Editing a minibinder against a Deinococcus DinB-like protein

The target is a DinB-like domain-containing protein from Deinococcus.

Target sequence: MRMQATPPEATEFPPHYARYVALVGTDDLLAALTGGPDALEALLAGGPPTLGDVSYAPGKWTVKQVLGHLCDSERVFAYRLMRAARGDGTPLPGYDDEAWAAAWDVSGLSVPELLGEFRAVRTASVQLVRHLNGAAWDRTVTANGGVFTVRALAYLIAGHERHHRALLRERYLPG

Starting binder: NEEFIKMVEEIIEEAEDDDMSFWEQDFLYSLLEYLENGGEISEEQEARLYKFYERYVEERRRRR

Structure prediction before any mutation:
């Protein structure tokens, strides 16, 4: 039986990421990761058929764009996690998520199609985390000028989805 | 550097956390720390800072 990770210390990630780590808190990390797709699907199933094309204000992403962003960002964070876990200290670039959301026209995809893509991305992330060597959790990577442990990146993957799930609930769903 | 520091601080104050992406936050917070430690802003950093200032500060003030 593999030891469960503990939450990262505040020194394991840049301070402005603390609120995302806090959204996971003391929850079981693998359970939080594994449960994310079902929780996101359940949230969106409660909305109207046109929810995917809804934005809560001019210039804000549609629900479909938020889903695409979750897929893209998790791929980036999982890649950073993998590089750190393998001991590769090469500094990694940031990414412009506004530009990426603009470049990926998701309007022709359905919400179920995007949820399916997110589930596939998250399944890969879960396996990556599940199979970590014990020594790997403390290894670091520099990404976009910030230093992260593998542990912090795993918590950020879970917390980032929880952040957007809360945003979807609060701003995009009628209530 | 005090002028640029003030600009970064205004952007952070005016923007709600849920409006800024990871990328925007990474840029602004790392620039703030860099400037507070005496770093000199580059032309590219300055141009990007002014784009964020327009989006998060000037546009919002015009709507008030």
């Amino acid at each position: 039986m593999r030891m469960q990770a503990t939450p990262p210390e505040a020194t394991e990630f840049p301070p402005h990421y603390a609120r995302y780590v806090a959204l996971v808190g003391t929850d079981d990390l693998l359970a939080a990761l594994t449960g994310g797709p079902d929780a996101l699907e359940a949230l969106l199933a409660g909305g109207p058929p046109t929810l995917g094309d809804v934005s809560y204000a001019p210039g804000k992403w549609t629900v479909k764009q938020v889903l695409g962003h979750l897929c893209d960002s998790e791929r980036v964070f999982a890649y950073r996690l993998m590089r750190a876990a393998r001991g590769d200290g090469t500094p990694l670039p940031g990414y412009d998520d506004e530009a990426w959301a603009a470049a990926w026209d998701v309007s022709g995809l359905s919400v179920p199609e995007l949820l399916g893509e997110f589930r596939a991305v998250r399944t890969a992330s879960v396996q990556l985390v599940r199979h970590l060597n014990g020594a790997a959790w403390d290894r670091t990577v520099t990404a976009n000028g910030g230093v992260f442990t593998v542990r912090a990146l795993a918590y950020l993957i879970a917390g980032h989805e929880r952040h957007h799930r809360a945003l979807l609930r609060e701003r995009y769903l009628p209530g | 550097n005090e002028e640029f520091i003030k600009m970064v601080e205004e952007i952070i104050e005016e923007a709600e956390d849920d409006d800024m992406s990871f990328w925007e936050q990474d840029f602004l917070y790392s620039l703030l720390e860099y400037l507070e430690n005496g770093g000199e802003i580059s032309e590219e950093q300055e141009a990007r800072l002014y784009k964020f200032y327009e989006r998060y500060v000037e546009e919002r003030r015009r709507r008030r």

All structures and binding changes here are computed predictions, not laboratory measurements.

1. In the starting binder, W23 on helix 2 rests against target Y95 and D96. On helix 3, R55 pairs with target E98, and R60 sits near the like charge of target K60. Do W23E, R55K and R60N tend to improve or spoil predicted binding? Result: They improve it, and this design becomes the reference. E23 forms a salt bridge with target R80 and hydrogen-bonds to N144 and the Y95 backbone. K55 keeps the pairing with E98, while N60 removes a positive charge near the target's lysine. Both the new bonds and the eased repulsion may contribute.

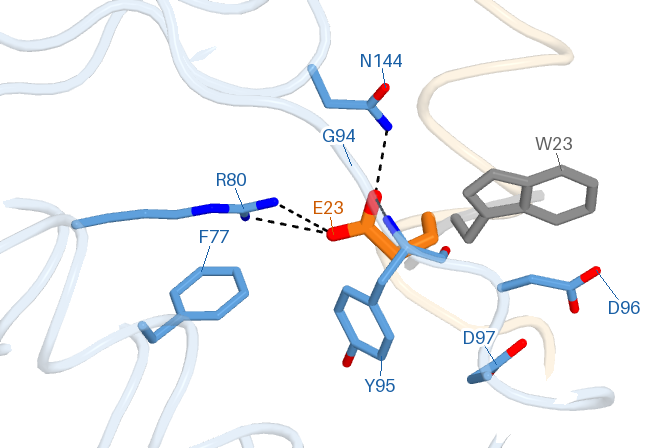
W23E near target R80, Y95 and N144, with the old side chain gray, the new one orange and target residues blue. Each close-up shows one of several predicted models, with close polar atoms joined by dashes; the text follows the consensus of the predictions, so the two can differ.

2. Binder D19, in the loop before helix 2, touches target H163 and L167. Q25 contacts target H16 and Y20, and D26 hydrogen-bonds to target H16, Y17 and N144. Are D19H, Q25S and D26F a help, a hindrance or neither? Result: A large predicted hindrance, with no reliable placement on the target. Phenylalanine cannot reproduce the aspartate's hydrogen bonds, which is one plausible cause.

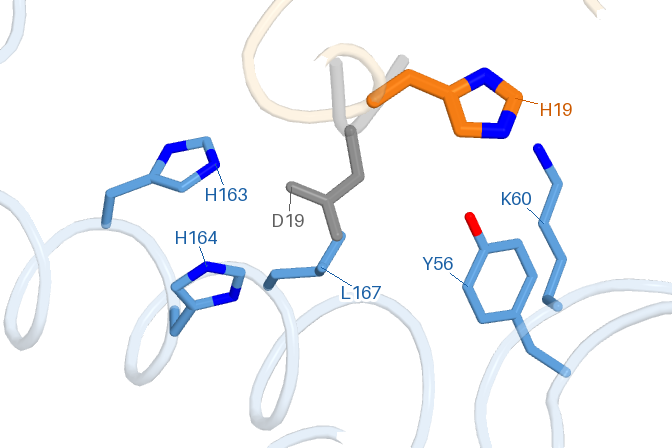
D19H, overlaid on the reference pose, near target H163, H164 and L167.

3. Binder E23 bonds to target R80, Y95 and N144, while Q25 and Y29 both lean on target H16. Do E23D, Q25W and Y29N make a better, worse or equivalent binder? Result: A far worse one, by prediction, and its position is uncertain. Shortening the acid and rearranging the bulk around H16 could each disturb the fit of helix 2.

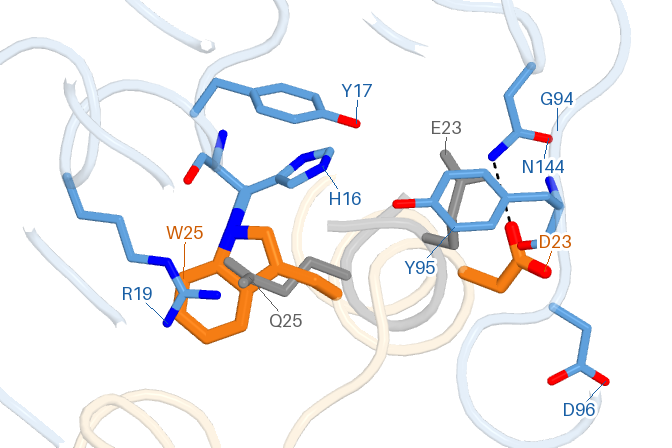
E23D and Q25W with target H16, Y17, Y95 and N144.

4. Binder E24 lies near the target acids D97 and E98, Q25 bonds to target Y20, and D26 to target H16, Y17 and N144. Will E24K, Q25N and D26E improve or spoil binding? Result: They are predicted to spoil it badly, leaving no trustworthy pose. Lysine looks suited to the nearby acids, so the altered lengths at 25 and 26 are suspects, since hydrogen bonds depend on precise reach.

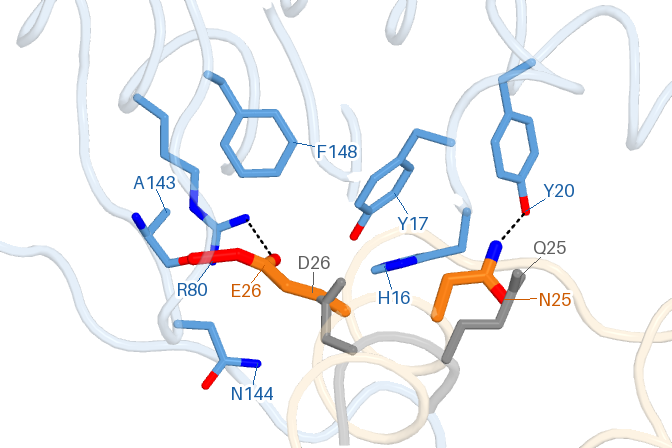
D26E and Q25N near target H16, Y17, Y20 and N144.

5. In the binder's loop, D18 pairs with target K60 and D19 bonds to target H163, while nearby E23 pairs with target R80. What is the verdict on D18N, D19L and E23A? Result: A predicted hindrance, and the binder finds no dependable position. Removing these acids together probably costs the charge pairing that locates it.

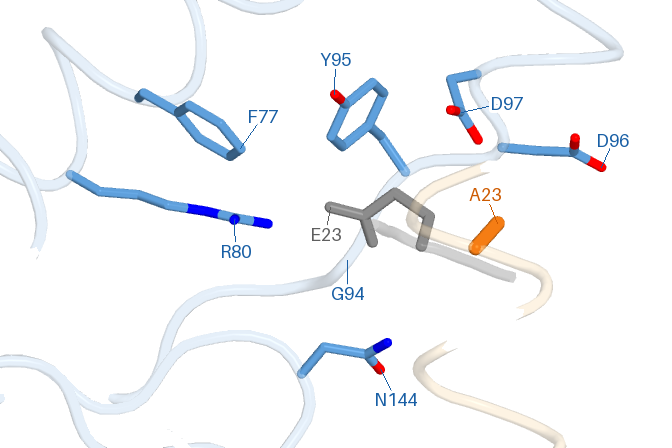
E23A near target R80, Y95 and N144.

6. Binder F22 nestles among target Y17, Y20, F77 and H160, E23 pairs with target R80, and R63 only grazes target A57 and K60. How do F22D, E23T and R63L compare with the reference? Result: Much worse in predicted binding, with no clear pose. An aspartate among aromatic rings is likely costly, and threonine cannot replace the salt bridge.

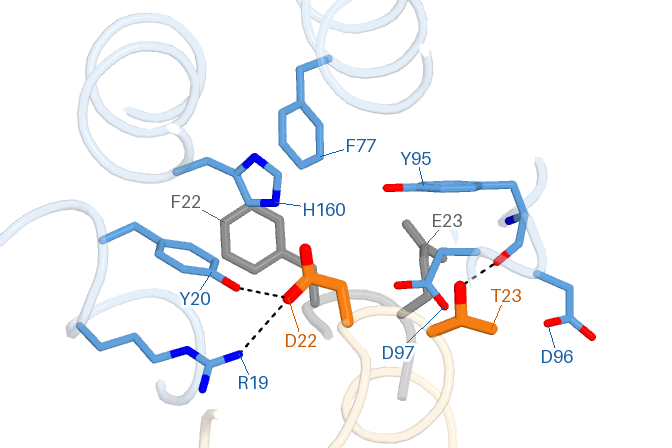
F22D and E23T with target Y20, F77, Y95 and H160.

7. Binder S21 hydrogen-bonds to target D97, E24 sits near the like charges of target D97 and E98, and S30 has no steady partner. Do S21G, E24S and S30R improve or spoil binding? Result: They greatly improve predicted binding, giving a new reference in a shifted pose. S24 hydrogen-bonds to D97, R30 reaches the backbone of target N144, and G21 lightly brushes target W61, H69, D97 and H164. Trading repulsion for hydrogen bonds plausibly helps, and glycine may let the loop settle, though no edit can be credited alone.

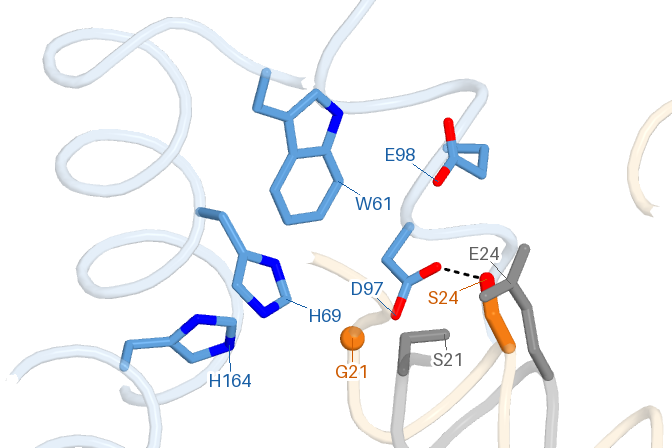
E24S and S21G near target W61, H69, D97 and E98.

8. Binder D18 bonds to target Y56 and K60, E33 has no lasting contact, and F52 skims target E98. Would D18E, E33K and F52L help or hinder? Result: A predicted help, and this becomes the reference. E18 keeps those partners and adds a salt bridge to target R171 and a backbone bond to H163, perhaps through its longer reach. Binder D19 trades contacts at target Y56 and K60 for bonds to H164 and Y172. L52 rests on target E98, while K33 stays unengaged.

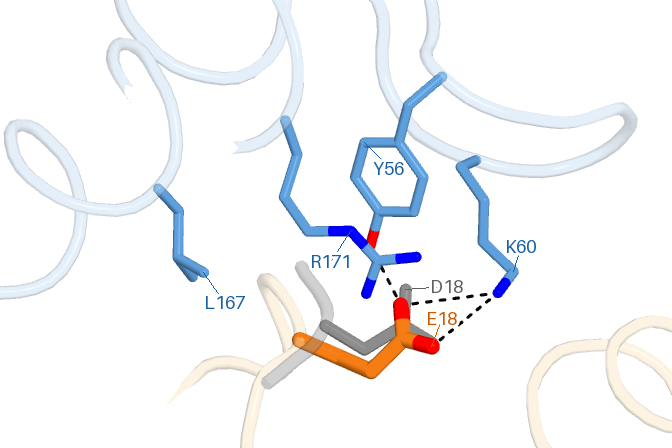
D18E near target Y56, K60 and R171.

9. The backbone of binder D17 bonds to target R171, E23 ties together target R80, Y95, D97 and N144, and K55 pairs with target E98. Is the binder better or worse with D17Q, E23L and K55R? Result: Far worse, as modelled. Q17 keeps the backbone bond, but L23 merely rests on target D96, and R55 gives up E98 and sits near the positive target K60. The lost salt bridges are a likely cause.

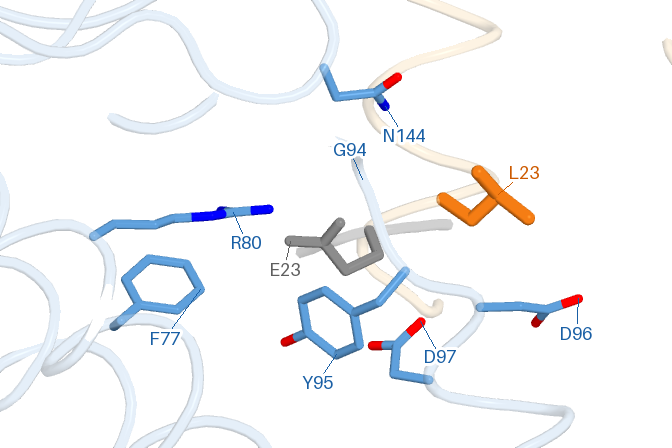
E23L near target R80, Y95, D96 and N144.

10. Binder D17 bonds through its backbone to target R171, E23 pairs with target R80, and R30 hydrogen-bonds to target N144. Do D17E, E23S and R30L improve or spoil binding? Result: They sharply weaken predicted binding. E17 hardly reaches R171, S23 loses R80, and L30 lies against target G145. Neither S23 nor L30 bonds to N144, so helix 2 probably loses much of its polar grip.

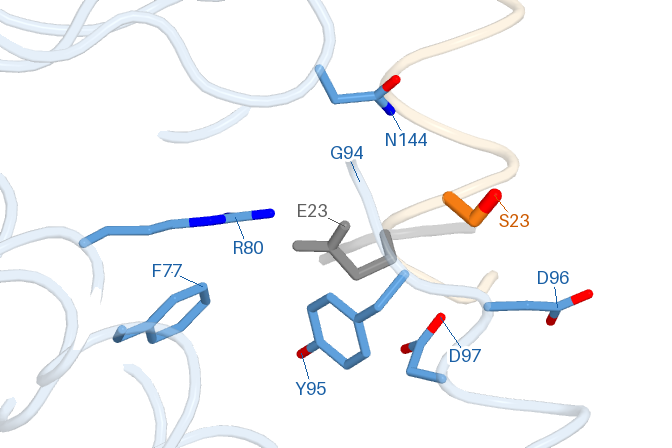
E23S near target R80, D96, D97 and N144.

11. Binder F22 fills the target's aromatic pocket and touches its L156, E23 pairs with target R80, and Y29 covers target H16. Are F22S, E23H and Y29Q a help or a hindrance? Result: A major predicted hindrance, with no credible placement. Serine would leave the pocket largely empty, and histidine offers R80 no negative charge.

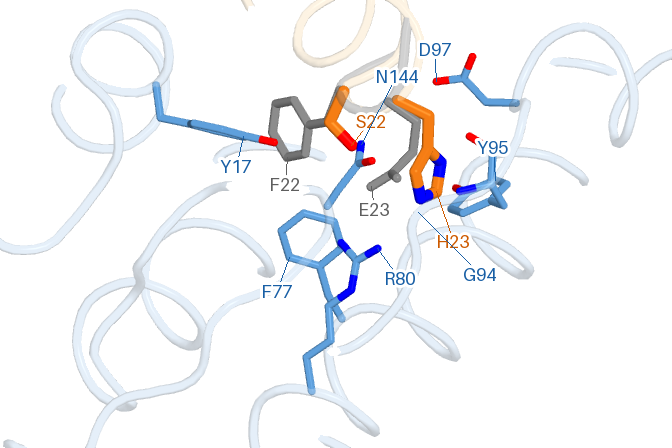
F22S and E23H, overlaid on the reference pose, with target Y17, F77 and R80.

12. Binder E23 bonds to target R80, Y95 and N144, Y29 leans on target H16, and R63 brushes target P58. Do E23I, Y29F and R63A give a better, worse or equivalent binder? Result: A much worse one, computationally. F29 still meets H16, and A63 loses only a faint contact. I23 fits against target F77, Y95 and D97 but makes no polar bonds, suggesting that packing alone does not satisfy this site.

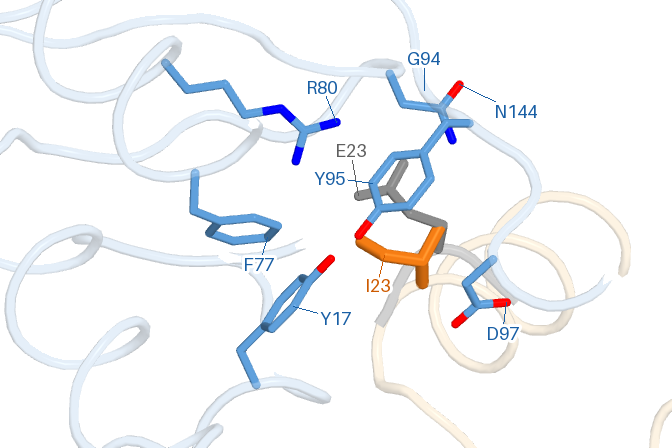
E23I near target F77, R80, Y95 and D97.

13. Binder G21 lies close to target W61, H69 and D97, E23 pairs with target R80, and E59 rests on target P58. Will G21D, E23D and E59M improve or spoil binding? Result: They are expected to spoil it severely. D21 brings negative charge beside target D97 and E98, D23 keeps Y95 and N144 but misses R80, and M59 scarcely meets P58. Repulsion and the missing salt bridge may both matter.

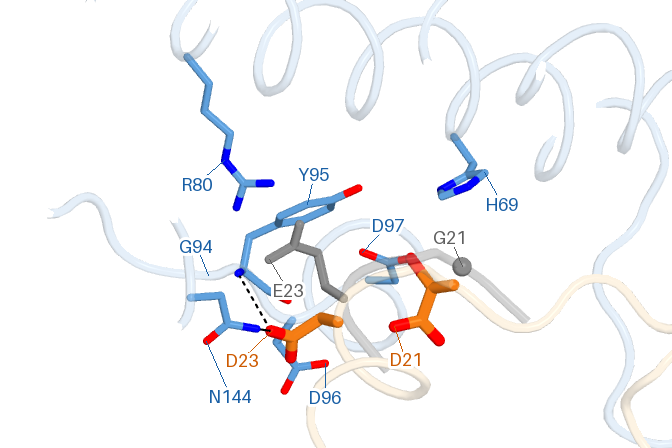
E23D and G21D near target R80, Y95, D97 and N144.

14. Binder E23 links target R80 and N144, S24 hydrogen-bonds to target D97, and Y29 lies on target H16. What is the verdict on E23D, S24A and Y29Q? Result: A large predicted hindrance. Here D23 does reach R80 but loses N144, hinting that aspartate is too short to hold both. A24 lets go of D97, which may add to the cost, while Q29 still touches H16.

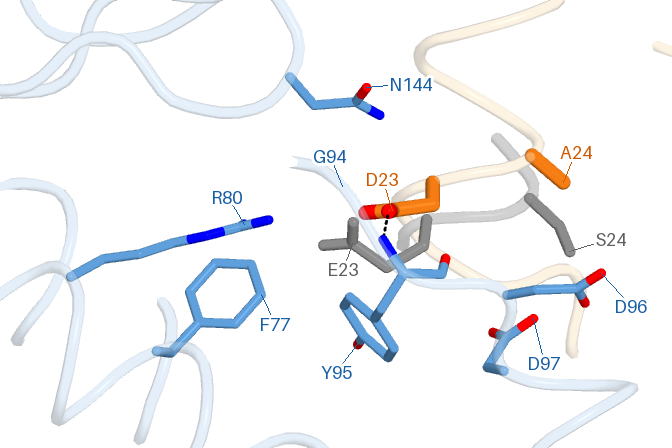
E23D and S24A near target R80, D97 and N144.

15. Binder A15, on helix 1, grazes target R19, S24 bonds to target D97, and E59 touches target P58. How does the binder fare with A15Q, S24M and E59D? Result: Far worse in predicted binding, although Q15 gains a hydrogen bond to R19. M24 rests on target D96 and keeps only its backbone bond to D97, while D59 leaves P58. The missing serine hydroxyl and the added bulk may unsettle helix 2, which also loses some contact with target N144.

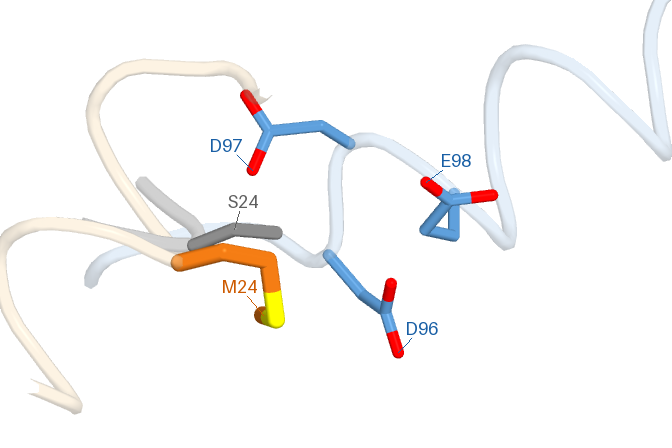
S24M beside target D96, D97 and E98.

16. Binder F22 sits in the target's aromatic pocket, E23 bonds to target R80 and N144, and E59 lies on target P58. Do F22L, E23A and E59W improve or spoil binding? Result: They weaken predicted binding. L22 keeps most of the pocket but misses target F77, A23 retains packing and a backbone bond to target D97, and W59 stays on P58. Incomplete filling and the lost glutamate bonds probably account for the decline.

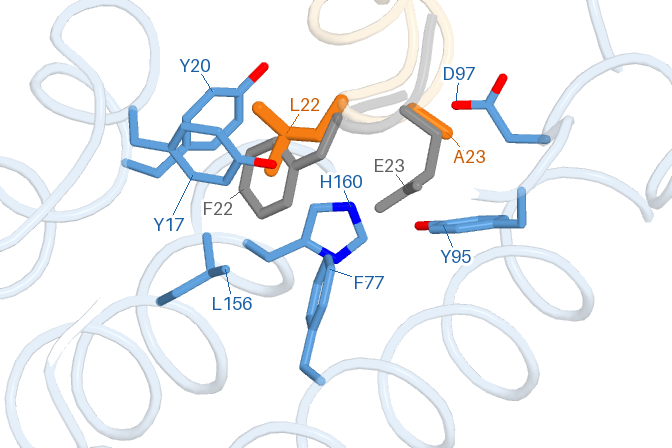
F22L and E23A with target Y17, Y20, F77 and Y95.

17. Binder Y29 touches target H16, the binder's own Y56 hydrogen-bonds to target E98, and E59 rests on target P58. Would Y29F, Y56H and E59R help or hinder? Result: They hinder predicted binding greatly. F29 keeps H16, H56 loses the bond to E98, and R59 moves to target G59. The lost bond may matter, but these modest contact changes do not fully explain so large a drop.

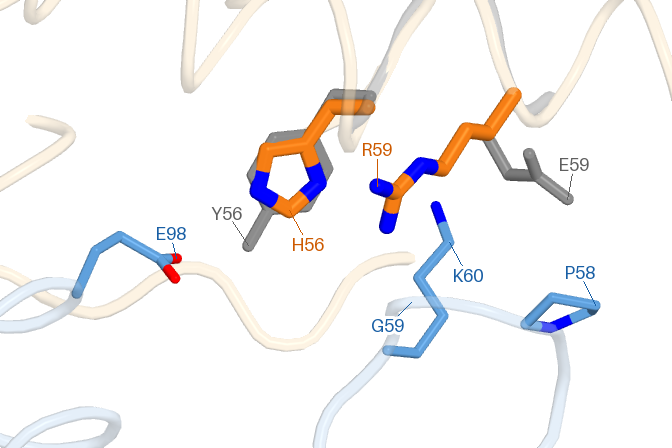
Binder edits E59R and Y56H near target P58, G59, K60 and E98.

18. Binder E18 pairs with target K60 and R171, S24 bonds to target D97, and D26 to target H16, Y17 and N144. Do E18L, S24R and D26I make a better or worse binder? Result: A far worse one, by prediction, with no settled pose. Hydrophobic side chains at 18 and 26 cannot make the acids' bonds, and arginine may crowd position 24 despite its suitable charge.

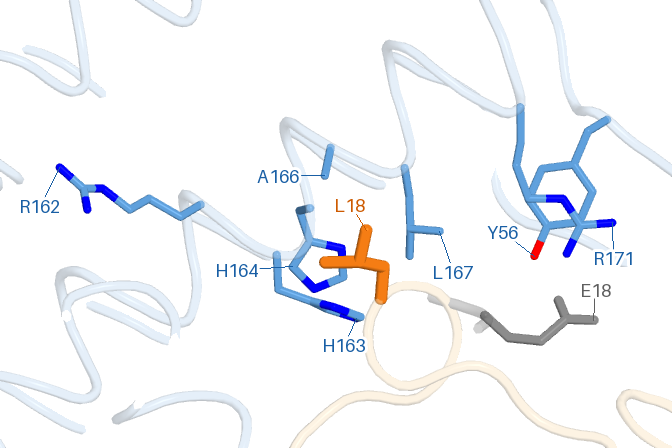
E18L, overlaid on the reference pose, near target Y56, L167 and R171.

19. Binder E18 pairs with target K60 and R171, R48 pairs with target D96, and N60 hydrogen-bonds to target K60. Do E18L, R48E and N60L improve or spoil binding? Result: They heavily weaken predicted binding. L18 only skims the target, and E48 and L60 make no steady contact. Losing the salt bridges and both links to K60 probably loosens the loop and helix 3 together.

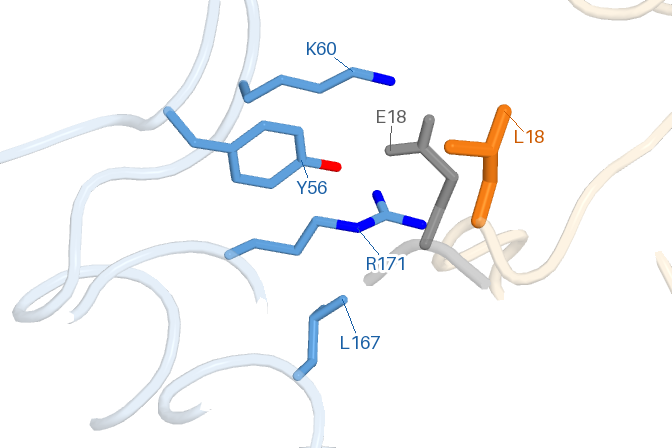
E18L near target Y56, K60 and R171.

The best design is design 8, which carries the edits of designs 1, 7 and 8. It is predicted to bind far better than the starting binder, with a confidently modelled interface.

Final binder: NEEFIKMVEEIIEEAEDEDMGFESQDFLYRLLKYLENGGEISEEQEARLYKLYEKYVEENRRRR

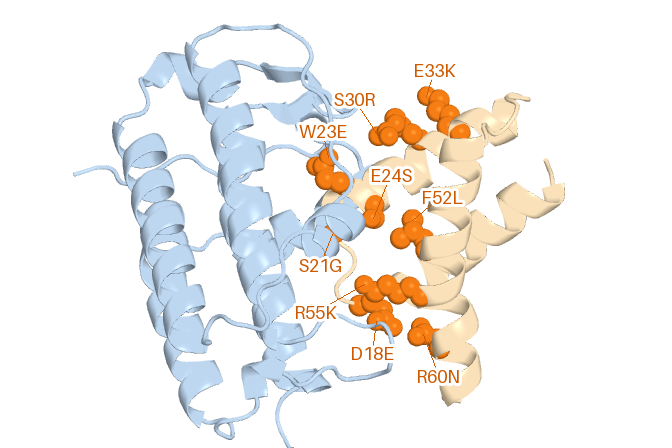
The final complex, with the target pale blue, the binder pale orange and side chains that differ from the start as orange spheres.

What does this target want from a binder? Since edits always come in groups, each preference is an inference. On helix 2, the predictions favor an aromatic F22 among target Y17, Y20, F77, L156 and H160, and a glutamate at 23 that spans target R80, Y95 and N144. Every design that replaces this glutamate fares worse. They also favor a small hydrogen-bonding S24 at target D97, with Q25, D26, Y29 and R30 lining target H16, Y17, Y20 and N144.

In the binder's loop, they favor E18 between target K60 and R171, D19 at target H164 and Y172, and a compact G21. On helix 3, they favor positive R48 and K55 facing target D96 and E98, a tyrosine at 56 bonding to E98, and neutral, polar N60 beside target K60. They disfavor acids at 21 or 24, bulk at 24, small polar residues at 22, and hydrophobic replacements for the acids at 18, 23 and 26.